The binder covers a largely helical surface of a DUF3820 family protein from Chitinophagaceae, where a hydrophobic patch is bordered by charged side chains and loops. All structures and binding outcomes described here are computed, not measured.

Target sequence: MEFAQPDREIFQQLVTMKMPFGKYKDVLLCDLPVSYLEWFQRKGFPDGKLGMLLATVYEIKLNGLTGLLTPLKGK

Starting minibinder, 85 residues: DEEEEEEEEEERRRFFGQFFGFVIEQIEDMDARGQRARVARVLRRLIRMLRRLLRRTPRRFRRTRRFLRYLLRQLERILERLRNQ

Backbone model:
């Protein structure tokens, strides 16, 4: 049984990556409105890393867990 | 293309492992600060979140899905132990 060692490089992108296209281009993924993320949920999230990050942000917001991201944001 | 899928699955598994490792550290810090009700609330929300993430993870990513199920079981055991204290 192993939880991965904390390696901030990969999951740090939850709070550092910006949307590369669309209505909210250049907005941090973690700052996207839930309604925009729900649109992706209905139509399908993009393939690859972007889709994984978007789906994760969506679930974090949906389940009221955004407070867990605060330490990643540099405080 | 099969090599790309393998790389994608490993990236997903590594991401979830690292993210939930970080989350567990946050929970341990809350517990050390005596924030027991907050820990229980966060655990319940994480379990719900993991169940949803598992459902949306494509079936072809078998190792990732197995890992998410393992994480889910570990969080459930932690929550149950917390409730019995």
């Amino acid at each position: 049984m192993e939880f991965a060692q904390p390696d901030r490089e990969i999951f740090q992108q939850l709070v550092t990556m910006k949307m590369p296209f669309g209505k909210y281009k250049d907005v941090l993924l973690c700052d996207l409105p839930v309604s925009y993320l729900e649109w992706f949920q209905r139509k399908g999230f993009p393939d690859g890393k972007l889709g994984m990050l978007l789906a994760t942000v969506y679930e974090i917001k949906l389940n009221g867990l955004t407070g867990l991201l605060t330490p990643l944001k540099g405080k | 293309d099969e090599e790309e899928e393998e790389e994608e699955e490993e990236e997903r598994r590594r991401f979830f492992g690292q993210f939930f490792g970080f989350v567990i550290e946050q929970i341990e810090d809350m517990d050390a600060r005596g924030q027991r009700a907050r820990v229980a609330r966060v655990l319940r929300r994480l379990i719900r979140m993991l169940r949803r993430l598992l459902r949306r993870t494509p079936r072809r990513f078998r190792r990732t899905r197995r890992f998410l199920r393992y994480l889910l079981r570990q969080l459930e055991r932690i929550l149950e132990r917390l409730r019995n204290q």

Initially, binder helix 1 lies against target Ile10, Phe11 and Met52, while helix 2 covers target Glu59, Asn63 and Leu65. Each mutant changes one binder residue in the baseline, the best design so far.

## Mutant 1: E11K

What does reversing a charge in helix 1 with E11K do?

Prediction: It gives a poorer predicted binder. Binder Glu11 forms a salt bridge with target Lys49, whereas lysine only grazes target Met52. Replacing an attractive pair with like charges probably explains the loss.

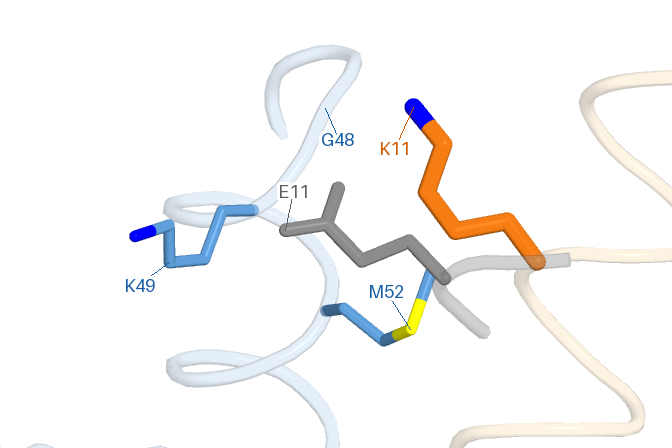
E11K, with the old side chain in gray, the new one in orange and target Gly48, Lys49 and Met52 in blue. Each close-up shows one of several predicted models, with close polar atoms joined by dashes; the text goes by what most predictions agree on, which may be fewer bonds.

## Mutant 2: F15W

How does a larger ring in helix 1, F15W, fare?

Prediction: This is a far poorer predicted binder. Binder Phe15 nestles among target Ile10, Phe11, Leu14, Met52, Leu53 and Thr56. Tryptophan loses Phe11, Leu14 and Thr56, and the salt bridge to target Lys49 also disappears, suggesting that the ring is too bulky to seat fully.

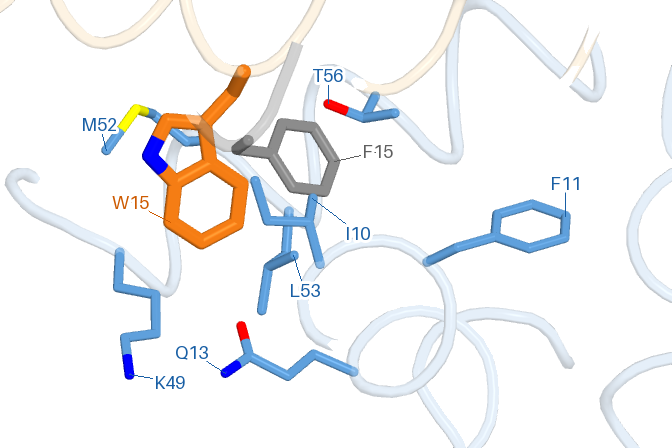
F15W beside target Ile10, Phe11, Met52 and Leu53.

## Mutant 3: F22M

What if F22M swaps a helix 1 ring for a flexible chain?

Prediction: A poorer predicted binder results. Binder Phe22 touches target Phe11, Pro71 and Leu72, but methionine keeps only Phe11. A new hydrogen bond from binder Gln26 to the backbone of target Leu68 apparently cannot compensate.

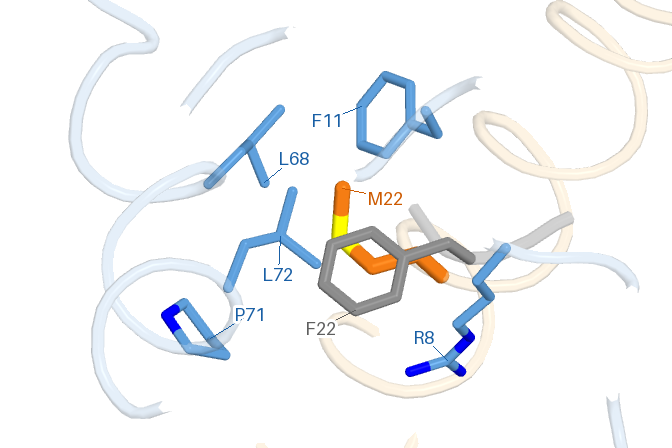
F22M with target Phe11, Pro71 and Leu72.

## Mutant 4: Q18E

What follows when Q18E adds a negative charge to helix 1?

Prediction: The mutant is a better predicted binder and becomes the baseline. Binder Gln18 hydrogen-bonds to target Asp7. Glutamate instead bonds to the backbone of target Ile10 and Phe11, near the start of a helix, where free amide groups tend to welcome a carboxylate. Target Arg8 also gains contacts with binder Glu18 and Phe22 and a salt bridge with binder Glu25.

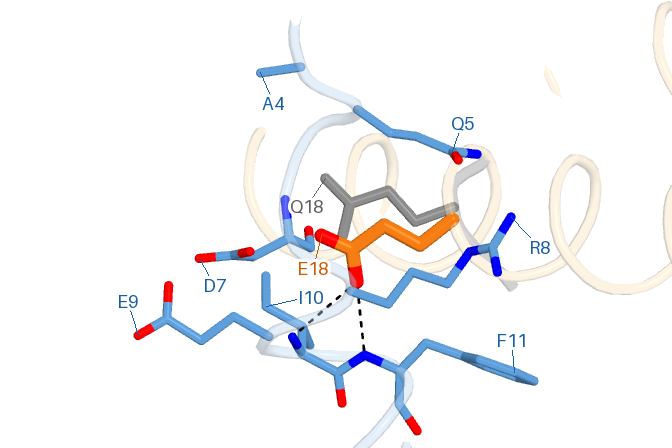
Q18E near target Asp7, Arg8, Ile10 and Phe11.

## Mutant 5: L53H

How does helix 2 respond to a polar ring, L53H?

Prediction: It makes a much poorer predicted binder. Binder Leu53 rests against target Glu59. Histidine instead hydrogen-bonds to target Thr56, while binder Arg56 loses contact with target Tyr58. The new bond may not repay the cost of burying a polar group.

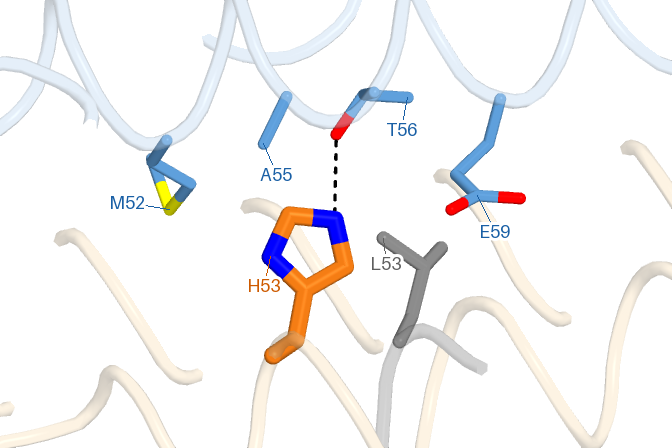
L53H alongside target Thr56 and Glu59.

## Mutant 6: L53K

What about a positive charge at that position, L53K?

Prediction: This too is a far poorer predicted binder. No reliable placement on the target emerges, so contacts cannot explain it. Together with histidine, lysine suggests that this position needs a nonpolar side chain, despite the nearby target Glu59.

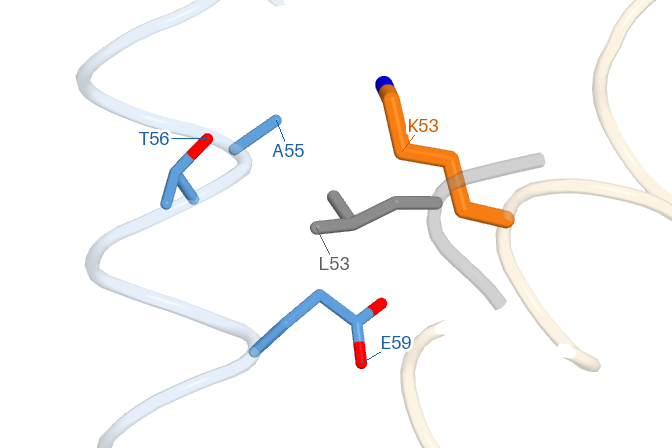
L53K, superimposed on the baseline's pose, with target Ala55, Thr56 and Glu59.

## Mutant 7: F19L

What comes of trading a helix 1 ring for a branched chain, F19L?

Prediction: A better predicted binder emerges, and the mutation is kept. Both side chains touch target Phe11, but binder Leu53 now also reaches target Thr56. The smaller residue may let the helices settle more closely.

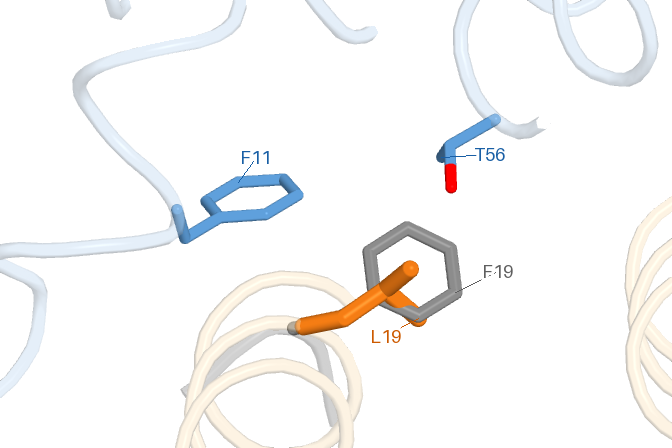
F19L next to target Phe11 and Thr56.

## Mutant 8: M49A

What happens when M49A shortens a side chain in helix 2?

Prediction: The result is a far poorer predicted binder. Binder Met49 spans target Glu59, Ile60, Asn63 and Leu65. With alanine, the binder docks differently and this residue meets target Leu68 instead, so methionine's long, flexible chain probably anchors the helix.

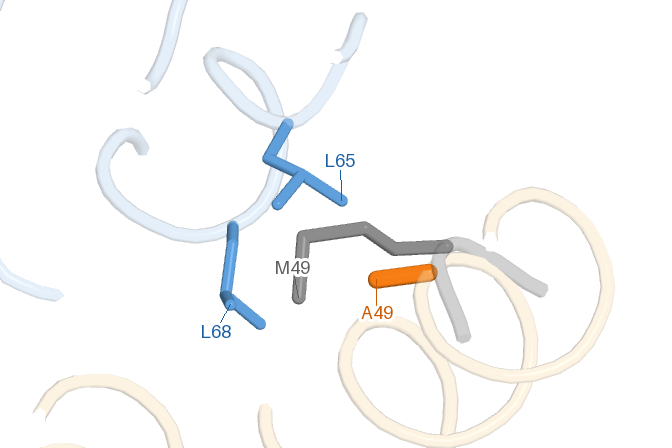
M49A, with the old binder superimposed on the new pose, beside target Leu65 and Leu68.

## Mutant 9: L19A

Where does shrinking binder position 19 further, with L19A, lead?

Prediction: It leads to a poorer predicted binder. Alanine still touches target Phe11, but binder Glu18, Leu53 and Arg56 lose their packing against target Phe11, Thr56 and Glu59, respectively. Leucine's intermediate size seems to support the surrounding interface best.

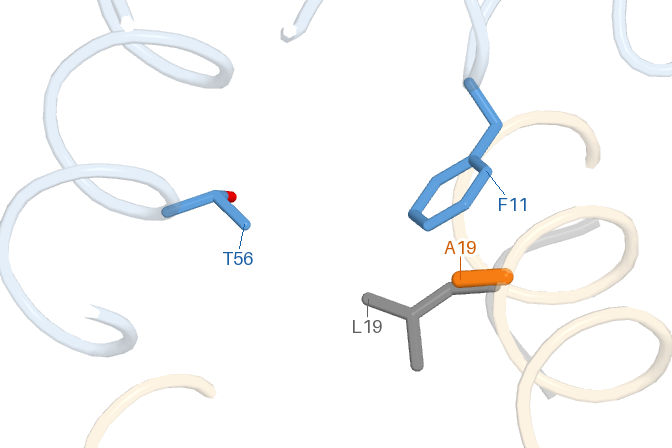
L19A with target Phe11 and Thr56.

## Mutant 10: R45S

What is the effect of removing a helix 2 charge with R45S?

Prediction: Predicted binding is about the same, and the baseline keeps arginine. Serine loses the hydrogen bond to the backbone of target Gly64 but still touches target Leu65, which suggests that the bond adds little.

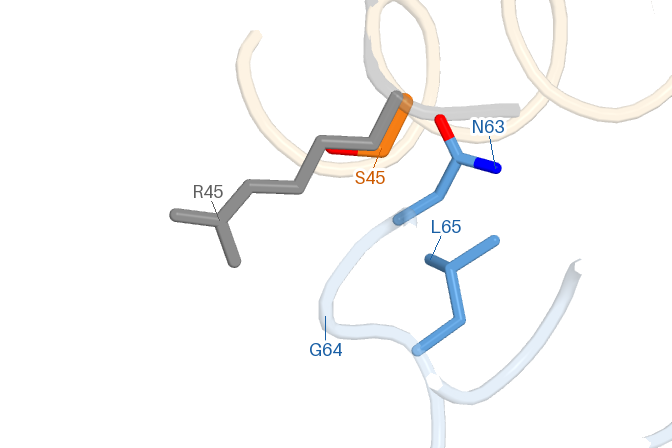
R45S near target Asn63, Gly64 and Leu65.

## Mutant 11: L46N

How does L46N, a polar replacement of similar size in helix 2, compare?

Prediction: It is a much poorer predicted binder. Binder Leu46 lies against target Leu65, whereas asparagine meets target Leu68 in a rearranged complex. An amide is probably ill suited to this hydrophobic surface, which offers it few hydrogen-bond partners.

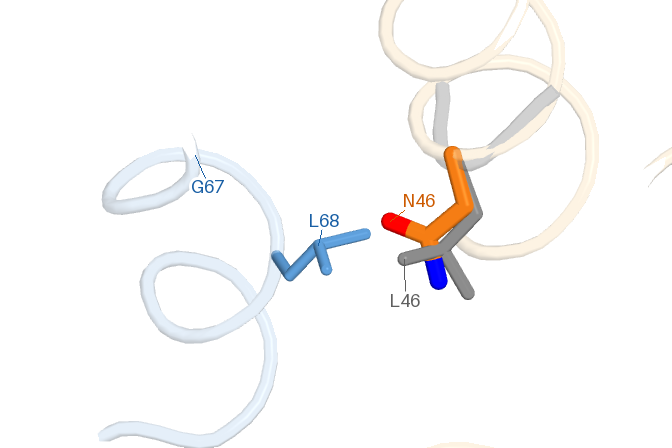
L46N, with the old binder overlaid on the new pose, near target Gly67 and Leu68.

## Mutant 12: E18S

What if E18S makes this helix 1 residue short and neutral?

Prediction: The design becomes a far poorer predicted binder. Serine hydrogen-bonds to the backbone of target Asp7, giving up glutamate's bonds to target Ile10 and Phe11. Binder Leu46 and Leu53 also lose contacts, hinting that glutamate helps position the whole binder.

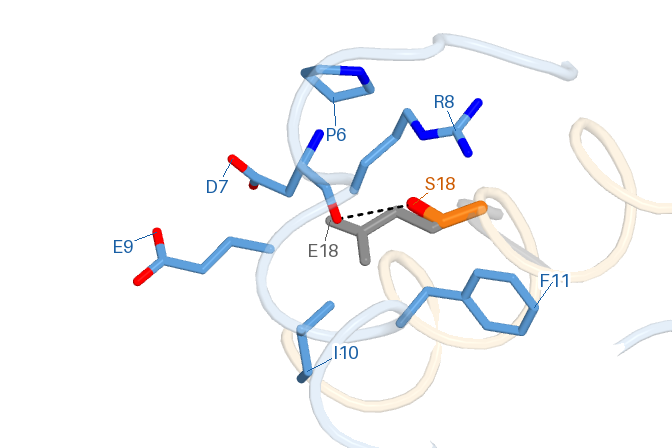
E18S beside target Asp7, Arg8, Ile10 and Phe11.

## Mutant 13: M49K

What does a long, charged side chain do in helix 2, as in M49K?

Prediction: It yields a far poorer predicted binder. With no dependable bound arrangement, the reason is uncertain. Lysine has methionine's reach, but its charge would likely be costly to bury against target Ile60 and Leu65.

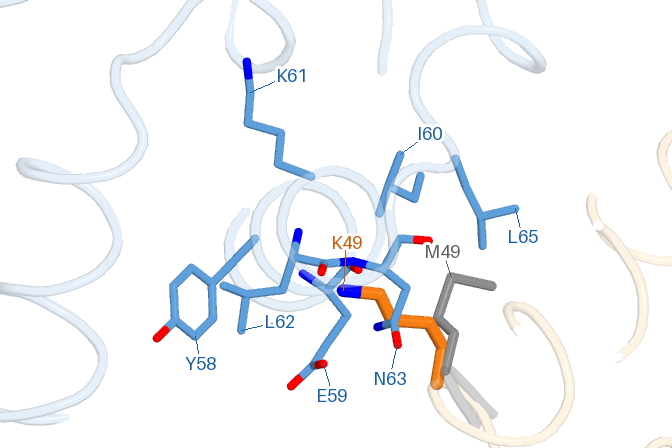
M49K, overlaid on the baseline's pose, with target Glu59, Ile60, Asn63 and Leu65.

## Mutant 14: E18K

How does the helix 1 charge reversal E18K turn out?

Prediction: The mutant is a much poorer predicted binder, and its placement is unresolved. Lysine's side chain cannot accept hydrogen bonds from the target backbone as glutamate does, and it may also repel target Arg8.

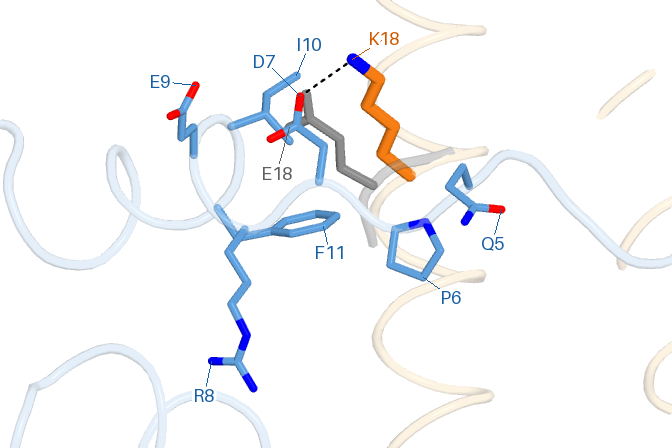
E18K with target Arg8, Ile10 and Phe11.

## Mutant 15: F15Y

What difference does an added hydroxyl in helix 1, F15Y, make?

Prediction: A far poorer predicted binder results, with no trustworthy complex to inspect. As with tryptophan, the likely reason is that the mostly nonpolar pocket around target Leu14 and Leu53 has no spare room. Burying a hydroxyl could add a further cost.

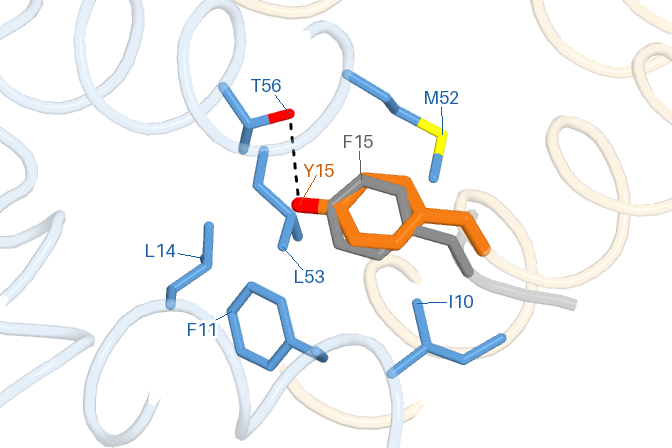
F15Y among target Phe11, Leu14, Leu53 and Thr56.

## Mutant 16: R48H

What happens when R48H puts a compact ring on helix 2?

Prediction: The mutant is a comparable predicted binder and is not carried forward. Arginine and histidine both merely brush target Asn63, consistent with a peripheral position.

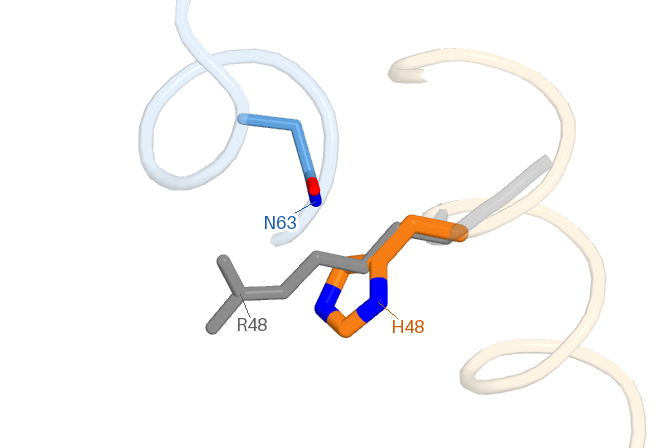
R48H next to target Asn63.

## Mutant 17: L46V

How does a shorter branched side chain in helix 2, L46V, fare?

Prediction: It gives a better predicted binder and joins the baseline. Valine, unlike asparagine, preserves the nonpolar contact with target Leu65, while binder Arg56 loses its packing against target Glu59. These contacts do not explain the gain.

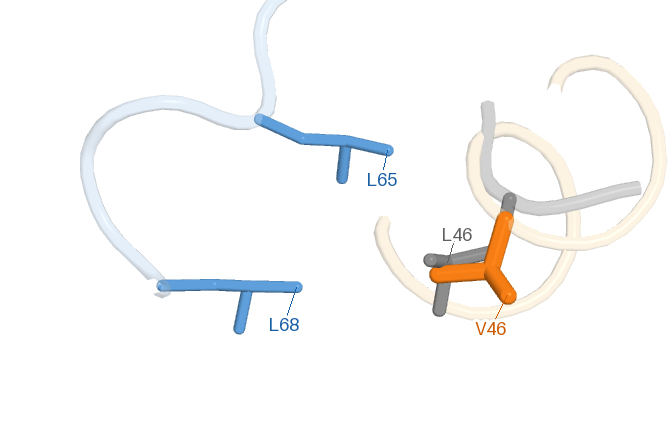
L46V beside target Leu65 and Leu68.

## The resulting design

The best design carries Q18E, F19L and L46V. It is a far better predicted binder than the start, and its interface is modelled with confidence.

Final sequence: DEEEEEEEEEERRRFFGELFGFVIEQIEDMDARGQRARVARVLRRVIRMLRRLLRRTPRRFRRTRRFLRYLLRQLERILERLRNQ

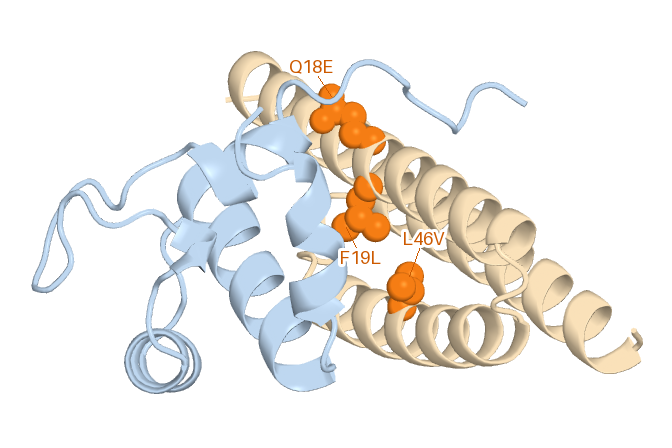
The whole final complex, with the target in pale blue, the binder in pale orange and the mutated side chains as orange spheres.

## What does this target want from a binder?

On binder helix 1, the predictions favor Phe15 in the target's hydrophobic pocket and Glu18 bonded to the backbone of target Ile10 and Phe11. Around them, they prefer a medium-sized leucine at binder position 19, an aromatic ring at 22, and an acid at 11 facing target Lys49.

On helix 2, they favor nonpolar side chains: binder Val46 against target Leu65, binder Met49 reaching target Ile60 and Leu65, and binder Leu53 against target Thr56 and Glu59. Binder positions 45 and 48 each tolerate the one replacement tried.

The changes to avoid most, judging by predicted binding, are larger rings at binder position 15, a short or positive side chain at 18, truncation at 49, and polar or charged residues at 46, 49 and 53.